# Side-chain edits in a nanobody against autophagy-related protein 8d

Target sequence, autophagy-related protein 8d: MAISSFKHEHPLEKRQAEAARIREKYPDRIPVIVERAEKSDVPDIDRKKYLVPADLTVGQFVYVVRKRIKLSPEKAIFIFVKNILPPTAAIMSAIYEEHKDEDGFLYMSYSGENTFGIFF

Starting nanobody (VHH) sequence: EVQLVESGGGVVQPGGSLRLSCAASGFTLSNSLNYWYRQAAGIERELIAAINRKGRTRYVDSVKGRFTISRDNSENTMYLQMNSLRAEDTGLYYCATIIIESPDDPEQYWGQGTLVTVSS

The two are predicted to dock like this:
Amino acid sequence: MAISSFKHEHPLEKRQAEAARIREKYPDRIPVIVERAEKSDVPDIDRKKYLVPADLTVGQFVYVVRKRIKLSPEKAIFIFVKNILPPTAAIMSAIYEEHKDEDGFLYMSYSGENTFGIFF
Amino acid sequence: EVQLVESGGGVVQPGGSLRLSCAASGFTLSNSLNYWYRQAAGIERELIAAINRKGRTRYVDSVKGRFTISRDNSENTMYLQMNSLRAEDTGLYYCATIIIESPDDPEQYWGQGTLVTVSS
């Protein structure tokens, strides 16, 4: 399984401290890392770290990511948590509590449909 | 109604082989993104193999060279041929598919799983 470039670039202790700081300062937000899956056919994202409103749906967050990478409305994008596609109606805070990493961030990866959809 | 039904699991000795089947109904497998996942006790579900709409395949390193995903479009069924099985391959095996109703609303569907036990 590929290791997140954010995890590769930042030691665990620093990632834990940052996530804790965000949660303390912004209790209504969740810290999310968004990265492009390897060998994906969609544009790379220019910013990986997001403070996401806890009550946002997955579908609403997908829209944010689409806008950030400037993906045409007709092209599909898949955003995964631990290689599983969450339902678009799911609440981001529920996803966070169930799937947050040991460092306190929620990791999401995105991919397009024209390769394998999901990383490798 | 979308339905995925796995079969072919069982008990096998190390070094043995099994062929898993995933019969799909309510949609066409060749128009979707198709996957095998597995889940060992106490571990989160992991992606192990994928086949895209063009028939291209990908595998995680731990199964590469031992497992082969394939699809029979005339039977709307996909398969996982598992050779050289090891104890660590024990787990519940799920087929899954991502169906694209619209670019903003892909949905992942799951079968119920089929149990593979590798033990002497």

The site on the target includes the strand residues Phe78 and Phe80, the following loop from Lys82 to Thr88, and a hydrophobic tail bearing Phe116, Ile118 and Phe120. Helices contribute Tyr63, Arg66 and Glu113, and another loop runs from Pro73 to Ile77.

Numbering is sequential along each chain and follows no antibody scheme. In the candidates below, residues belong to the binder unless assigned to the target. All structures and outcomes are computed predictions, and none has been checked by experiment.

## 1. R58M+Q108L

R58M+Q108L ranks far worse than the starting design. In the start, Arg58 of CDR2 lies against target Phe116 and Phe120, while Gln108 of CDR3 touches target Leu85 and hydrogen-bonds to its backbone. A leucine side chain cannot make that bond, but the candidate has no reliably modelled pose, and neither edit can be singled out.

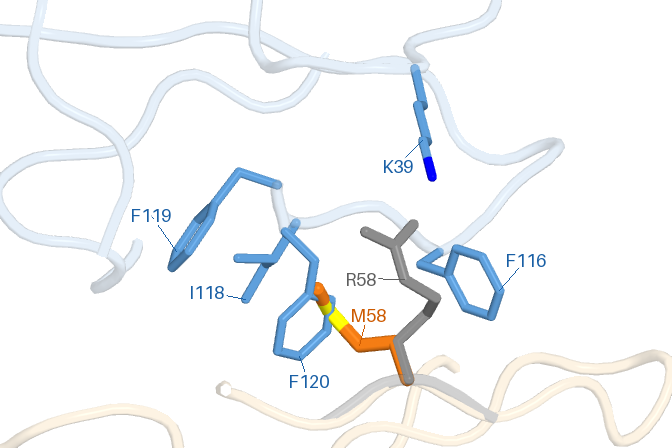
R58M overlaid on the starting pose, with the old side chain gray, the new one orange, and target Lys39, Phe116 and Phe120 among the residues in blue. Each close-up shows one of several predicted models, with close polar atoms joined by dashes; the discussion ignores those that don't recur across predictions.

## 2. Q108E

Q108E alone is predicted to weaken binding greatly. Glutamate keeps the shape of glutamine but gains a charge and loses its hydrogen-bond donor, which may spoil the bond to the backbone of target Leu85. With the pose uncertain, this remains an inference.

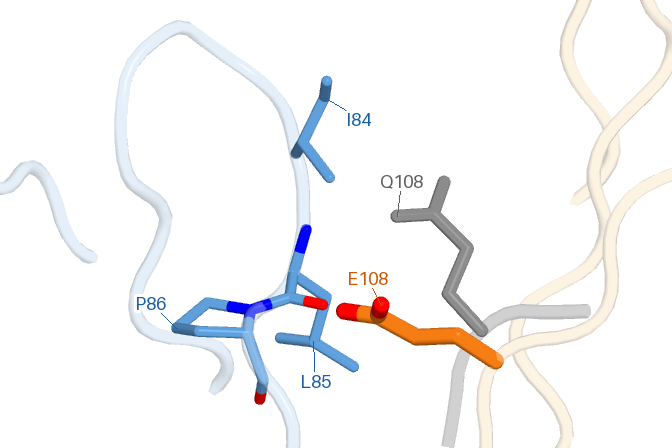
Q108E overlaid on the starting pose, beside target Ile84, Leu85 and Pro86.

## 3. D104Y

D104Y, in CDR3, ranks better and becomes the current lead. Asp104 forms a salt bridge with target Arg66, whereas tyrosine rests against that residue, and Glu107 gains a hydrogen bond to target Thr88. Aromatic rings pair well with arginine, and the salt bridge appears dispensable.

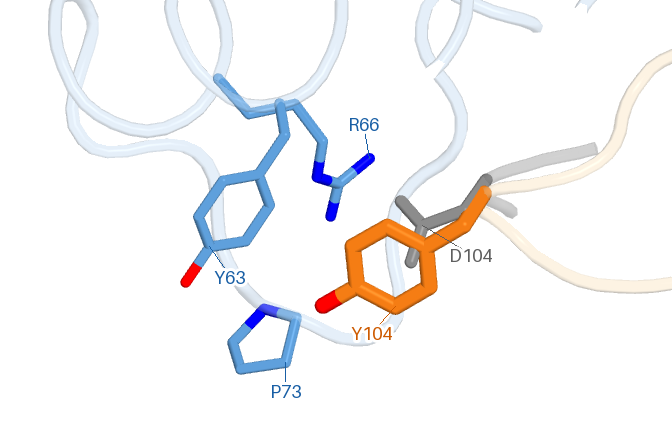
D104Y with target Tyr63, Arg66 and Pro73.

## 4. I100D+P103H+P106L+E107L

The CDR3 combination I100D+P103H+P106L+E107L ranks far below the current lead. It puts a charge where Ile100 meets target Phe78, removes the Glu107 hydrogen bond to target Thr88, and replaces prolines that touch the target and may stiffen the loop. Any of these could matter, and no dependable pose emerges.

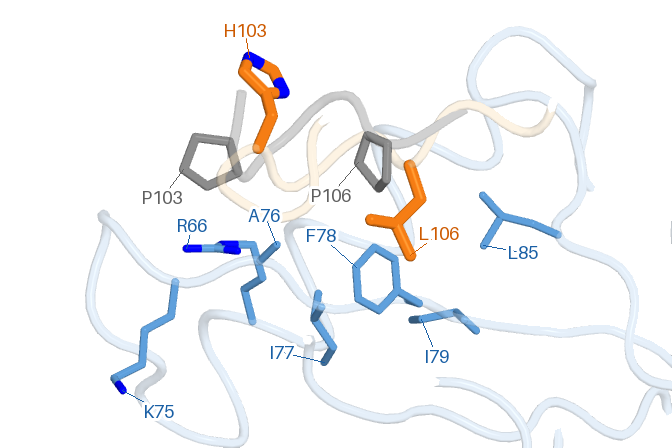
P106L and P103H overlaid on the lead's pose, near target Arg66, Ala76, Phe78 and Leu85.

## 5. R58K+D105L

R58K+D105L is predicted to bind more tightly, and both edits are carried forward. Lys58 exchanges target Phe116 and Phe120 for target Phe119 and avoids the close approach of Arg58 to the like-charged target Lys39. Leu105 settles against target Thr88, which Asp105 only grazes. Either reduced repulsion or better packing could account for the gain.

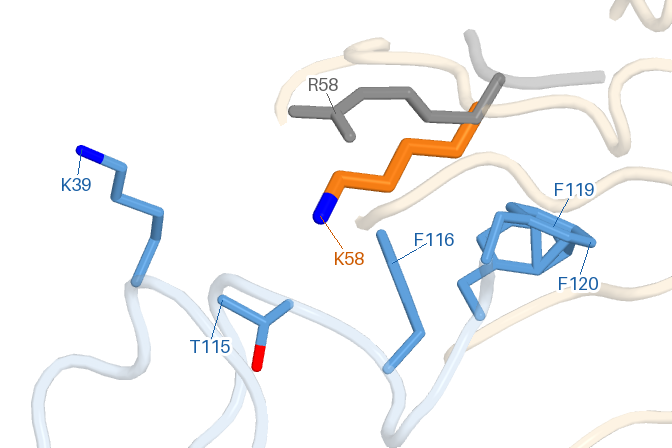
R58K with target Lys39, Phe116, Phe119 and Phe120.

## 6. N31K+K58R+Y104D+L105D

N31K+K58R+Y104D+L105D ranks lower. It undoes the accepted edits and alters a CDR1 position with no lasting target contact. Arg58 again approaches target Lys39, Asp104 lacks the packing and backbone hydrogen bond that tyrosine now makes with target Pro73, and Asp105 trades packing for a hydrogen bond at target Thr88. The result agrees with the earlier gains without separating them.

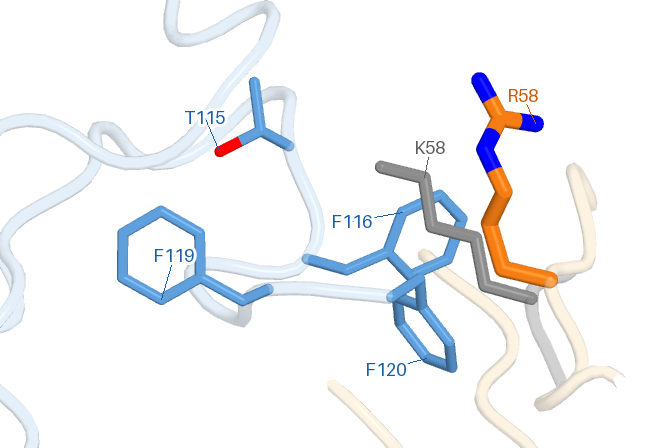
K58R with target Phe116, Phe119 and Phe120.

## 7. I98L

I98L is predicted to destabilize the complex severely. Ile98, in CDR3, sits on the hydrophobic patch of target Phe78, Phe80 and Leu85. Leucine has the same size but branches farther from the backbone, so this patch seems to select for shape as well as hydrophobicity. The new contacts cannot be assigned with confidence.

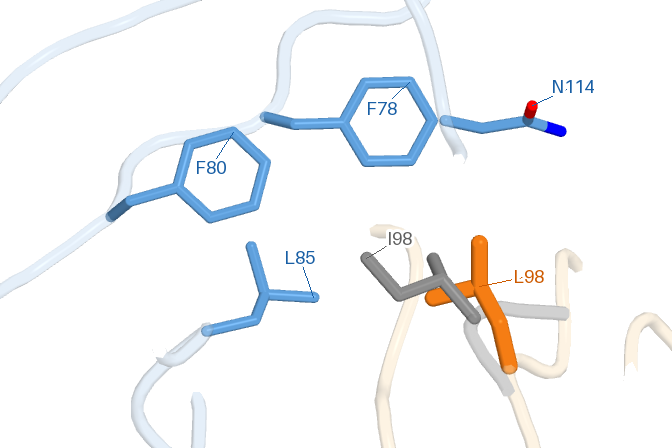
I98L with target Phe78, Phe80, Leu85 and Asn114.

## 8. L33I

L33I, in CDR1, leaves the ranking essentially unchanged and is not kept. Both isomers contact target Phe78, although Tyr35 loses its packing against target Phe116 in the candidate. Branching appears to matter less here than at position 98.

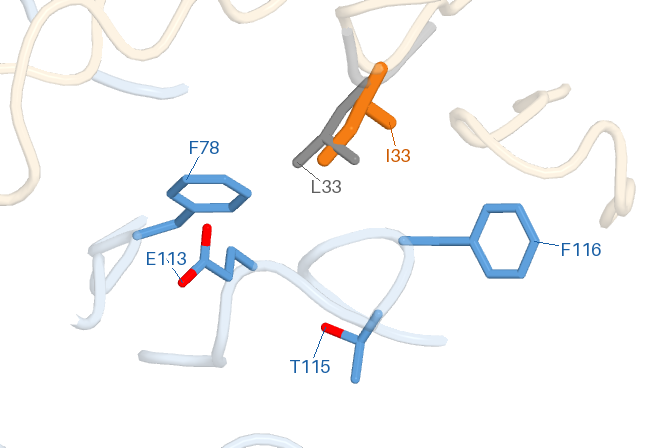
L33I with target Phe78, Glu113 and Phe116.

## 9. Y104R

Y104R ranks higher and gives the new current lead. Arginine gives up the tyrosine's contacts with target Arg66 and Pro73 and finds no steady partner, while neighbouring Leu105 gains contact with target Gly59. A shift of the loop may be responsible, but the contacts at position 104 do not explain the gain.

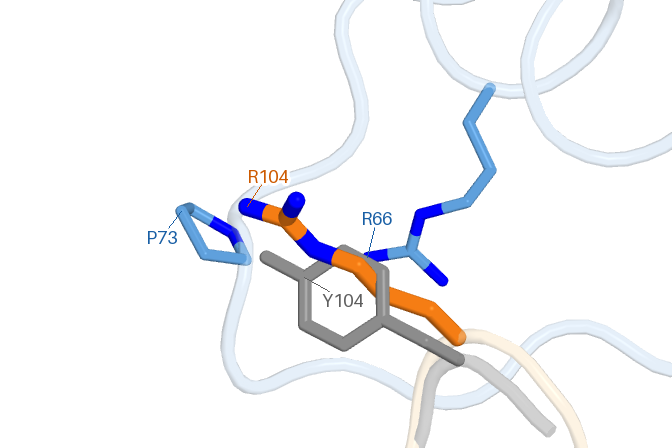
Y104R with target Arg66 and Pro73.

## 10. K58F

With K58F, predicted binding is about the same, and the current lead stands. Lys58 now touches target Phe116, and phenylalanine extends that contact to target Ile118 and Phe120, while Glu44 loses its packing against target Lys82. Covering more of the tail brings no evident net benefit.

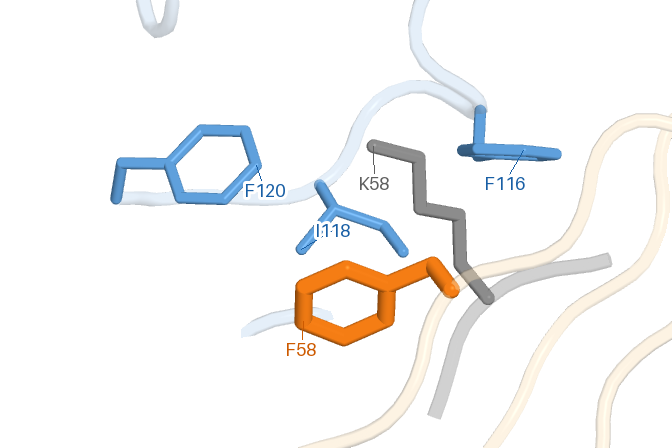
K58F with target Phe116, Ile118 and Phe120.

## 11. R53K+R104D

R53K+R104D is predicted to bind more weakly. In CDR2, Lys53 preserves the salt bridge to target Glu113. Asp104 touches target Arg66, but Leu105 loses target Gly59. A cost from aspartate would fit candidates 3 and 6, though a contribution from R53K cannot be excluded.

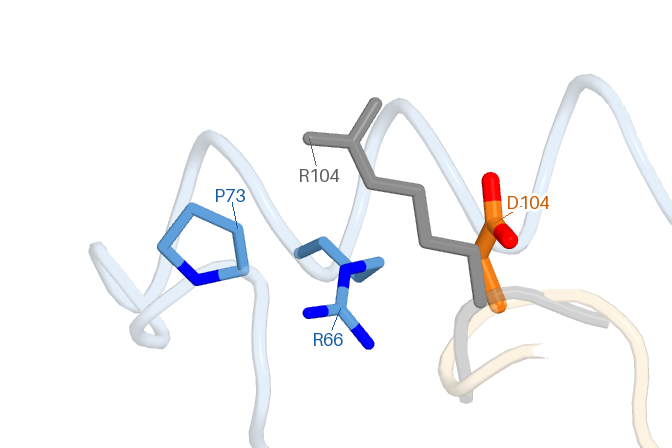
R104D with target Arg66 and Pro73.

## 12. I98Y+L105I

I98Y+L105I ranks far worse. Tyrosine brings a larger, partly polar ring to target Phe78, Phe80 and Leu85, while isoleucine reshapes the side chain facing target Gly59 and Thr88. Candidate 7 makes position 98 the likelier cause, but there is no trustworthy pose to support this.

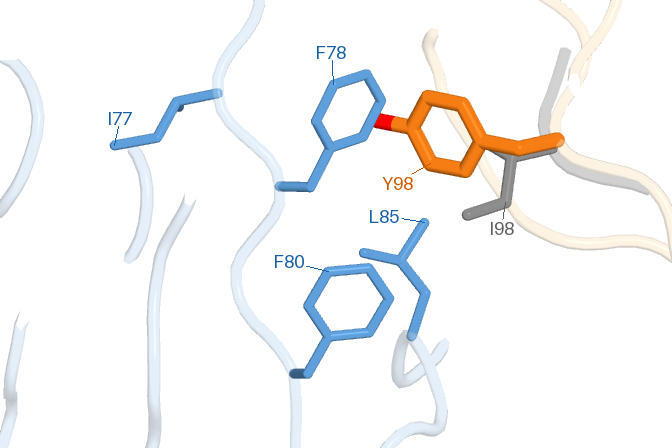
I98Y overlaid on the lead's pose, with target Phe78, Phe80 and Leu85.

## 13. I51L+R53K+R56G+E107N

Together, I51L+R53K+R56G+E107N are predicted to weaken binding. The CDR2 contacts change little: positions 51 and 56 still only brush target Phe116, and Lys53 keeps the bridge to target Glu113. Asn107, however, loses the hydrogen bonds of Glu107 to the backbone and side chain of target Thr88. That loss may outweigh a new bond from Arg104 to the backbone of target Glu74.

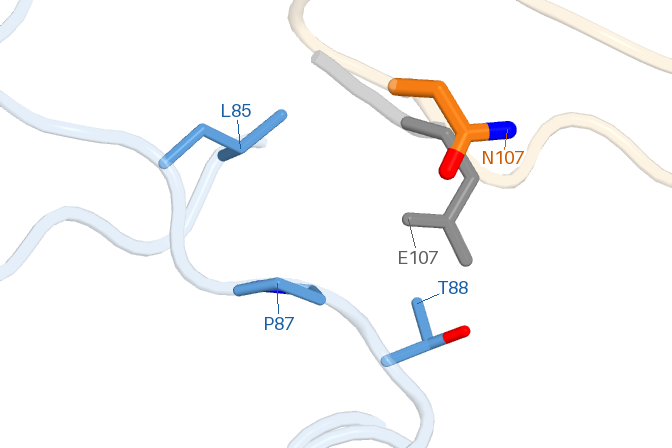
E107N with target Leu85, Pro87 and Thr88.

## 14. A50Q+K58V+P103V+L105H

A50Q+K58V+P103V+L105H ranks much lower. Gln50 retains contact with target Phe116, Val58 moves from that residue to target Phe119, and Val103 gains target Ala76. His105 scarcely reaches target Thr88 and loses target Gly59. The missing leucine packing may contribute, but the contacts do not clearly explain so large a drop.

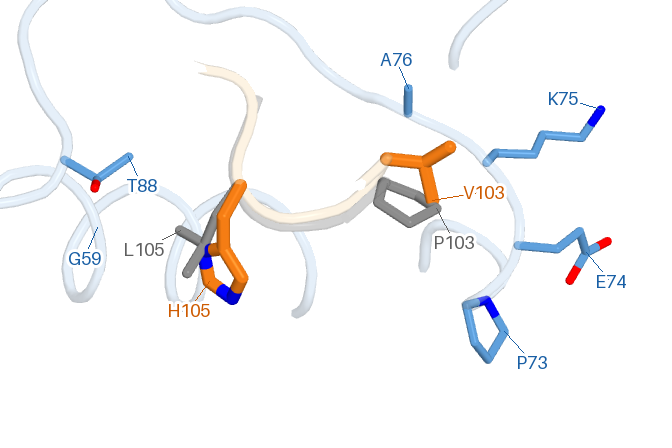
L105H and P103V with target Gly59, Glu74, Ala76 and Thr88.

## 15. R56F+E107T

R56F+E107T is predicted to destabilize the complex. Position 56 remains at the margin of target Phe116, while the shorter Thr107 loses target Thr88 and only skims target Leu85. As in candidate 13, the lost glutamate hydrogen bonds are a plausible cause, although neither candidate isolates them.

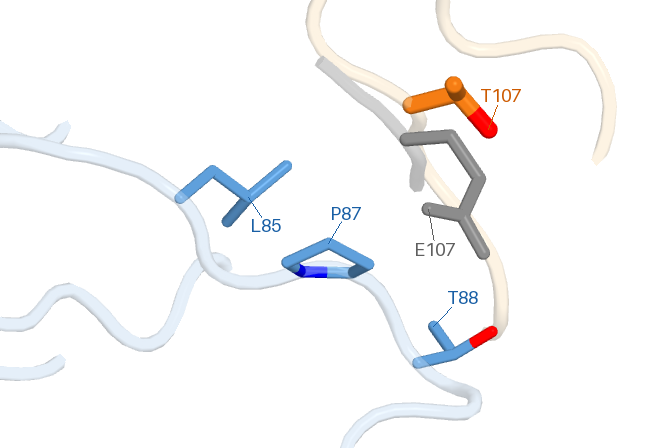
E107T with target Leu85, Pro87 and Thr88.

## 16. K58P+I98D+I100M+R104Y

K58P+I98D+I100M+R104Y is predicted to bind far more weakly. Aspartate places a charge where Ile98 meets target Phe78, Phe80 and Leu85, and Pro58 may distort the backbone beside target Phe116. Both are plausible costs, but the binder cannot be placed reliably enough to judge them.

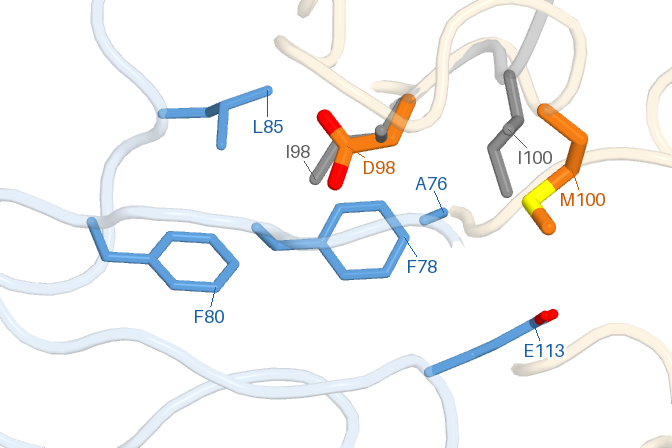
I98D and I100M overlaid on the lead's pose, with target Phe78, Phe80, Leu85 and Glu113.

## 17. I100M

On its own, I100M ranks about level with the current lead and is not adopted. Methionine maintains the contact with target Phe78, and Pro106 gains one with target Leu85. This hydrophobic exchange alone therefore does not account for the fall in candidate 16.

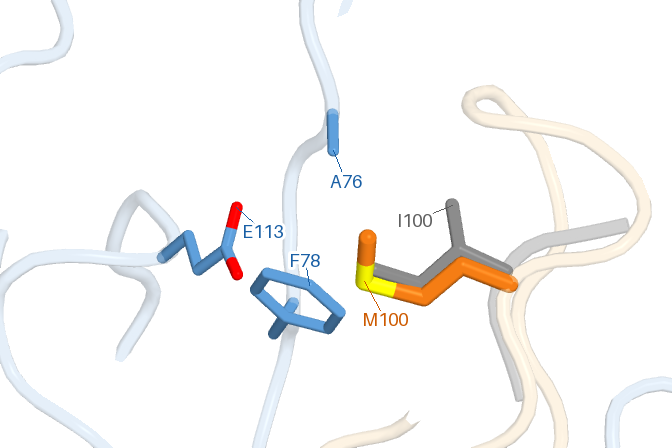
I100M with target Ala76, Phe78 and Glu113.

## 18. K58R+E101Y+R104Y+Q108M

K58R+E101Y+R104Y+Q108M is predicted to strengthen binding and becomes the current lead. Arg58 reaches target Phe120 as well as Phe116, and Tyr104 lies against target Tyr63, Arg66 and Pro73. Met108 gives up the backbone hydrogen bond but rests on target Ile84 and Leu85. Position 101 has no persistent contact before or after.

Broader packing may outweigh the losses, which include the Leu105 contact with target Gly59, but no single edit can be credited. Arg58 and Tyr104 were each replaced in earlier gains, so their value may depend on context.

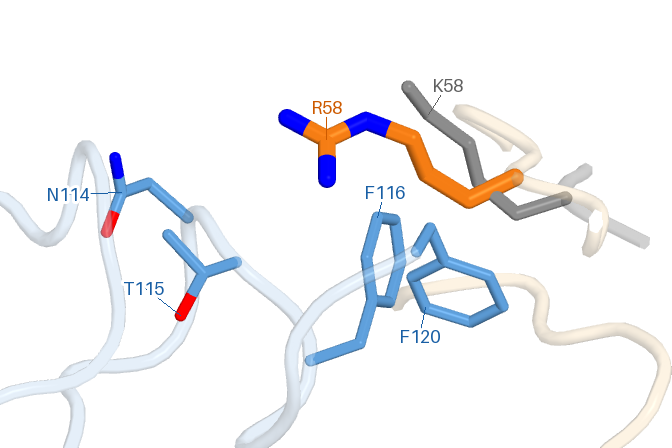
K58R with target Asn114, Thr115, Phe116 and Phe120.

## 19. T57I

T57I, in CDR2, makes no appreciable difference to the ranking and is not kept. Threonine and isoleucine both barely reach target Phe116, which suggests that this position contributes little to the interface.

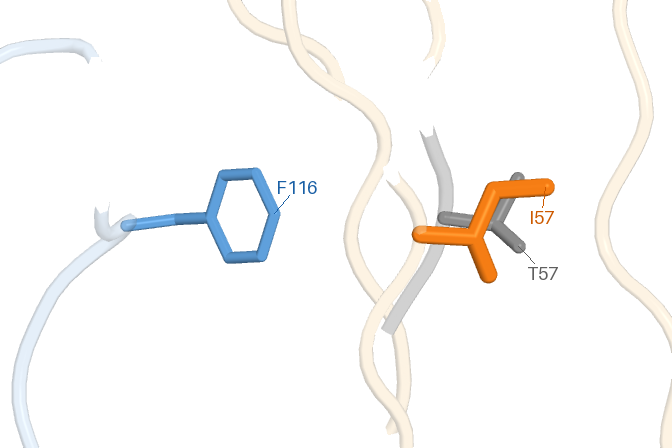
T57I with target Phe116.

## The resulting design and what the predictions favor

The best design overall is candidate 18: EVQLVESGGGVVQPGGSLRLSCAASGFTLSNSLNYWYRQAAGIERELIAAINRKGRTRYVDSVKGRFTISRDNSENTMYLQMNSLRAEDTGLYYCATIIIYSPYLPEMYWGQGTLVTVSS

It differs from the start by E101Y+D104Y+D105L+Q108M, all in CDR3. It ranks far better than the starting design, and its interface is modelled with confidence.

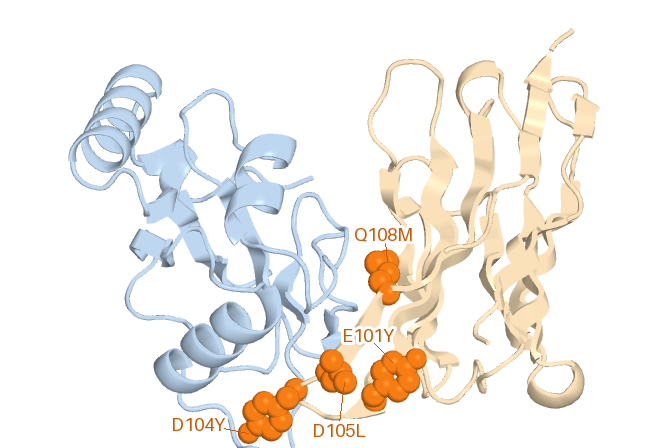
The whole final complex, with the target pale blue, the binder pale orange, and side chains that differ from the start as orange spheres.

The predictions favor a hydrophobic centre over target Phe78, Phe80 and Leu85, built around Ile98 and supported by Leu33, Ile100 and Pro106. Position 98 appears to need isoleucine, whereas 33 also accepts isoleucine and 100 accepts methionine. Around this centre, Tyr35 and Tyr37 bond to the backbones of target Phe116 and Asn83, and Glu44 and Arg53 form salt bridges with target Lys82 and Glu113, though no candidate isolates their importance.

Farther along CDR3, the favored arrangement has Leu105 packing against target Thr88 and Glu107 hydrogen-bonding to it. Position 104 does better with tyrosine or arginine than with aspartate. Position 108 suits glutamine or, in the final combination, methionine beside target Ile84 and Leu85. At the target's tail, position 58 tolerates arginine, lysine or phenylalanine.

The clearest things to avoid are replacing Ile98, even with leucine, and placing glutamate at 108. On the weaker evidence of combined edits, the predictions also disfavor aspartate against the target's aromatic patch, polar residues at 105, and replacements for Glu107 that give up its hydrogen bonds.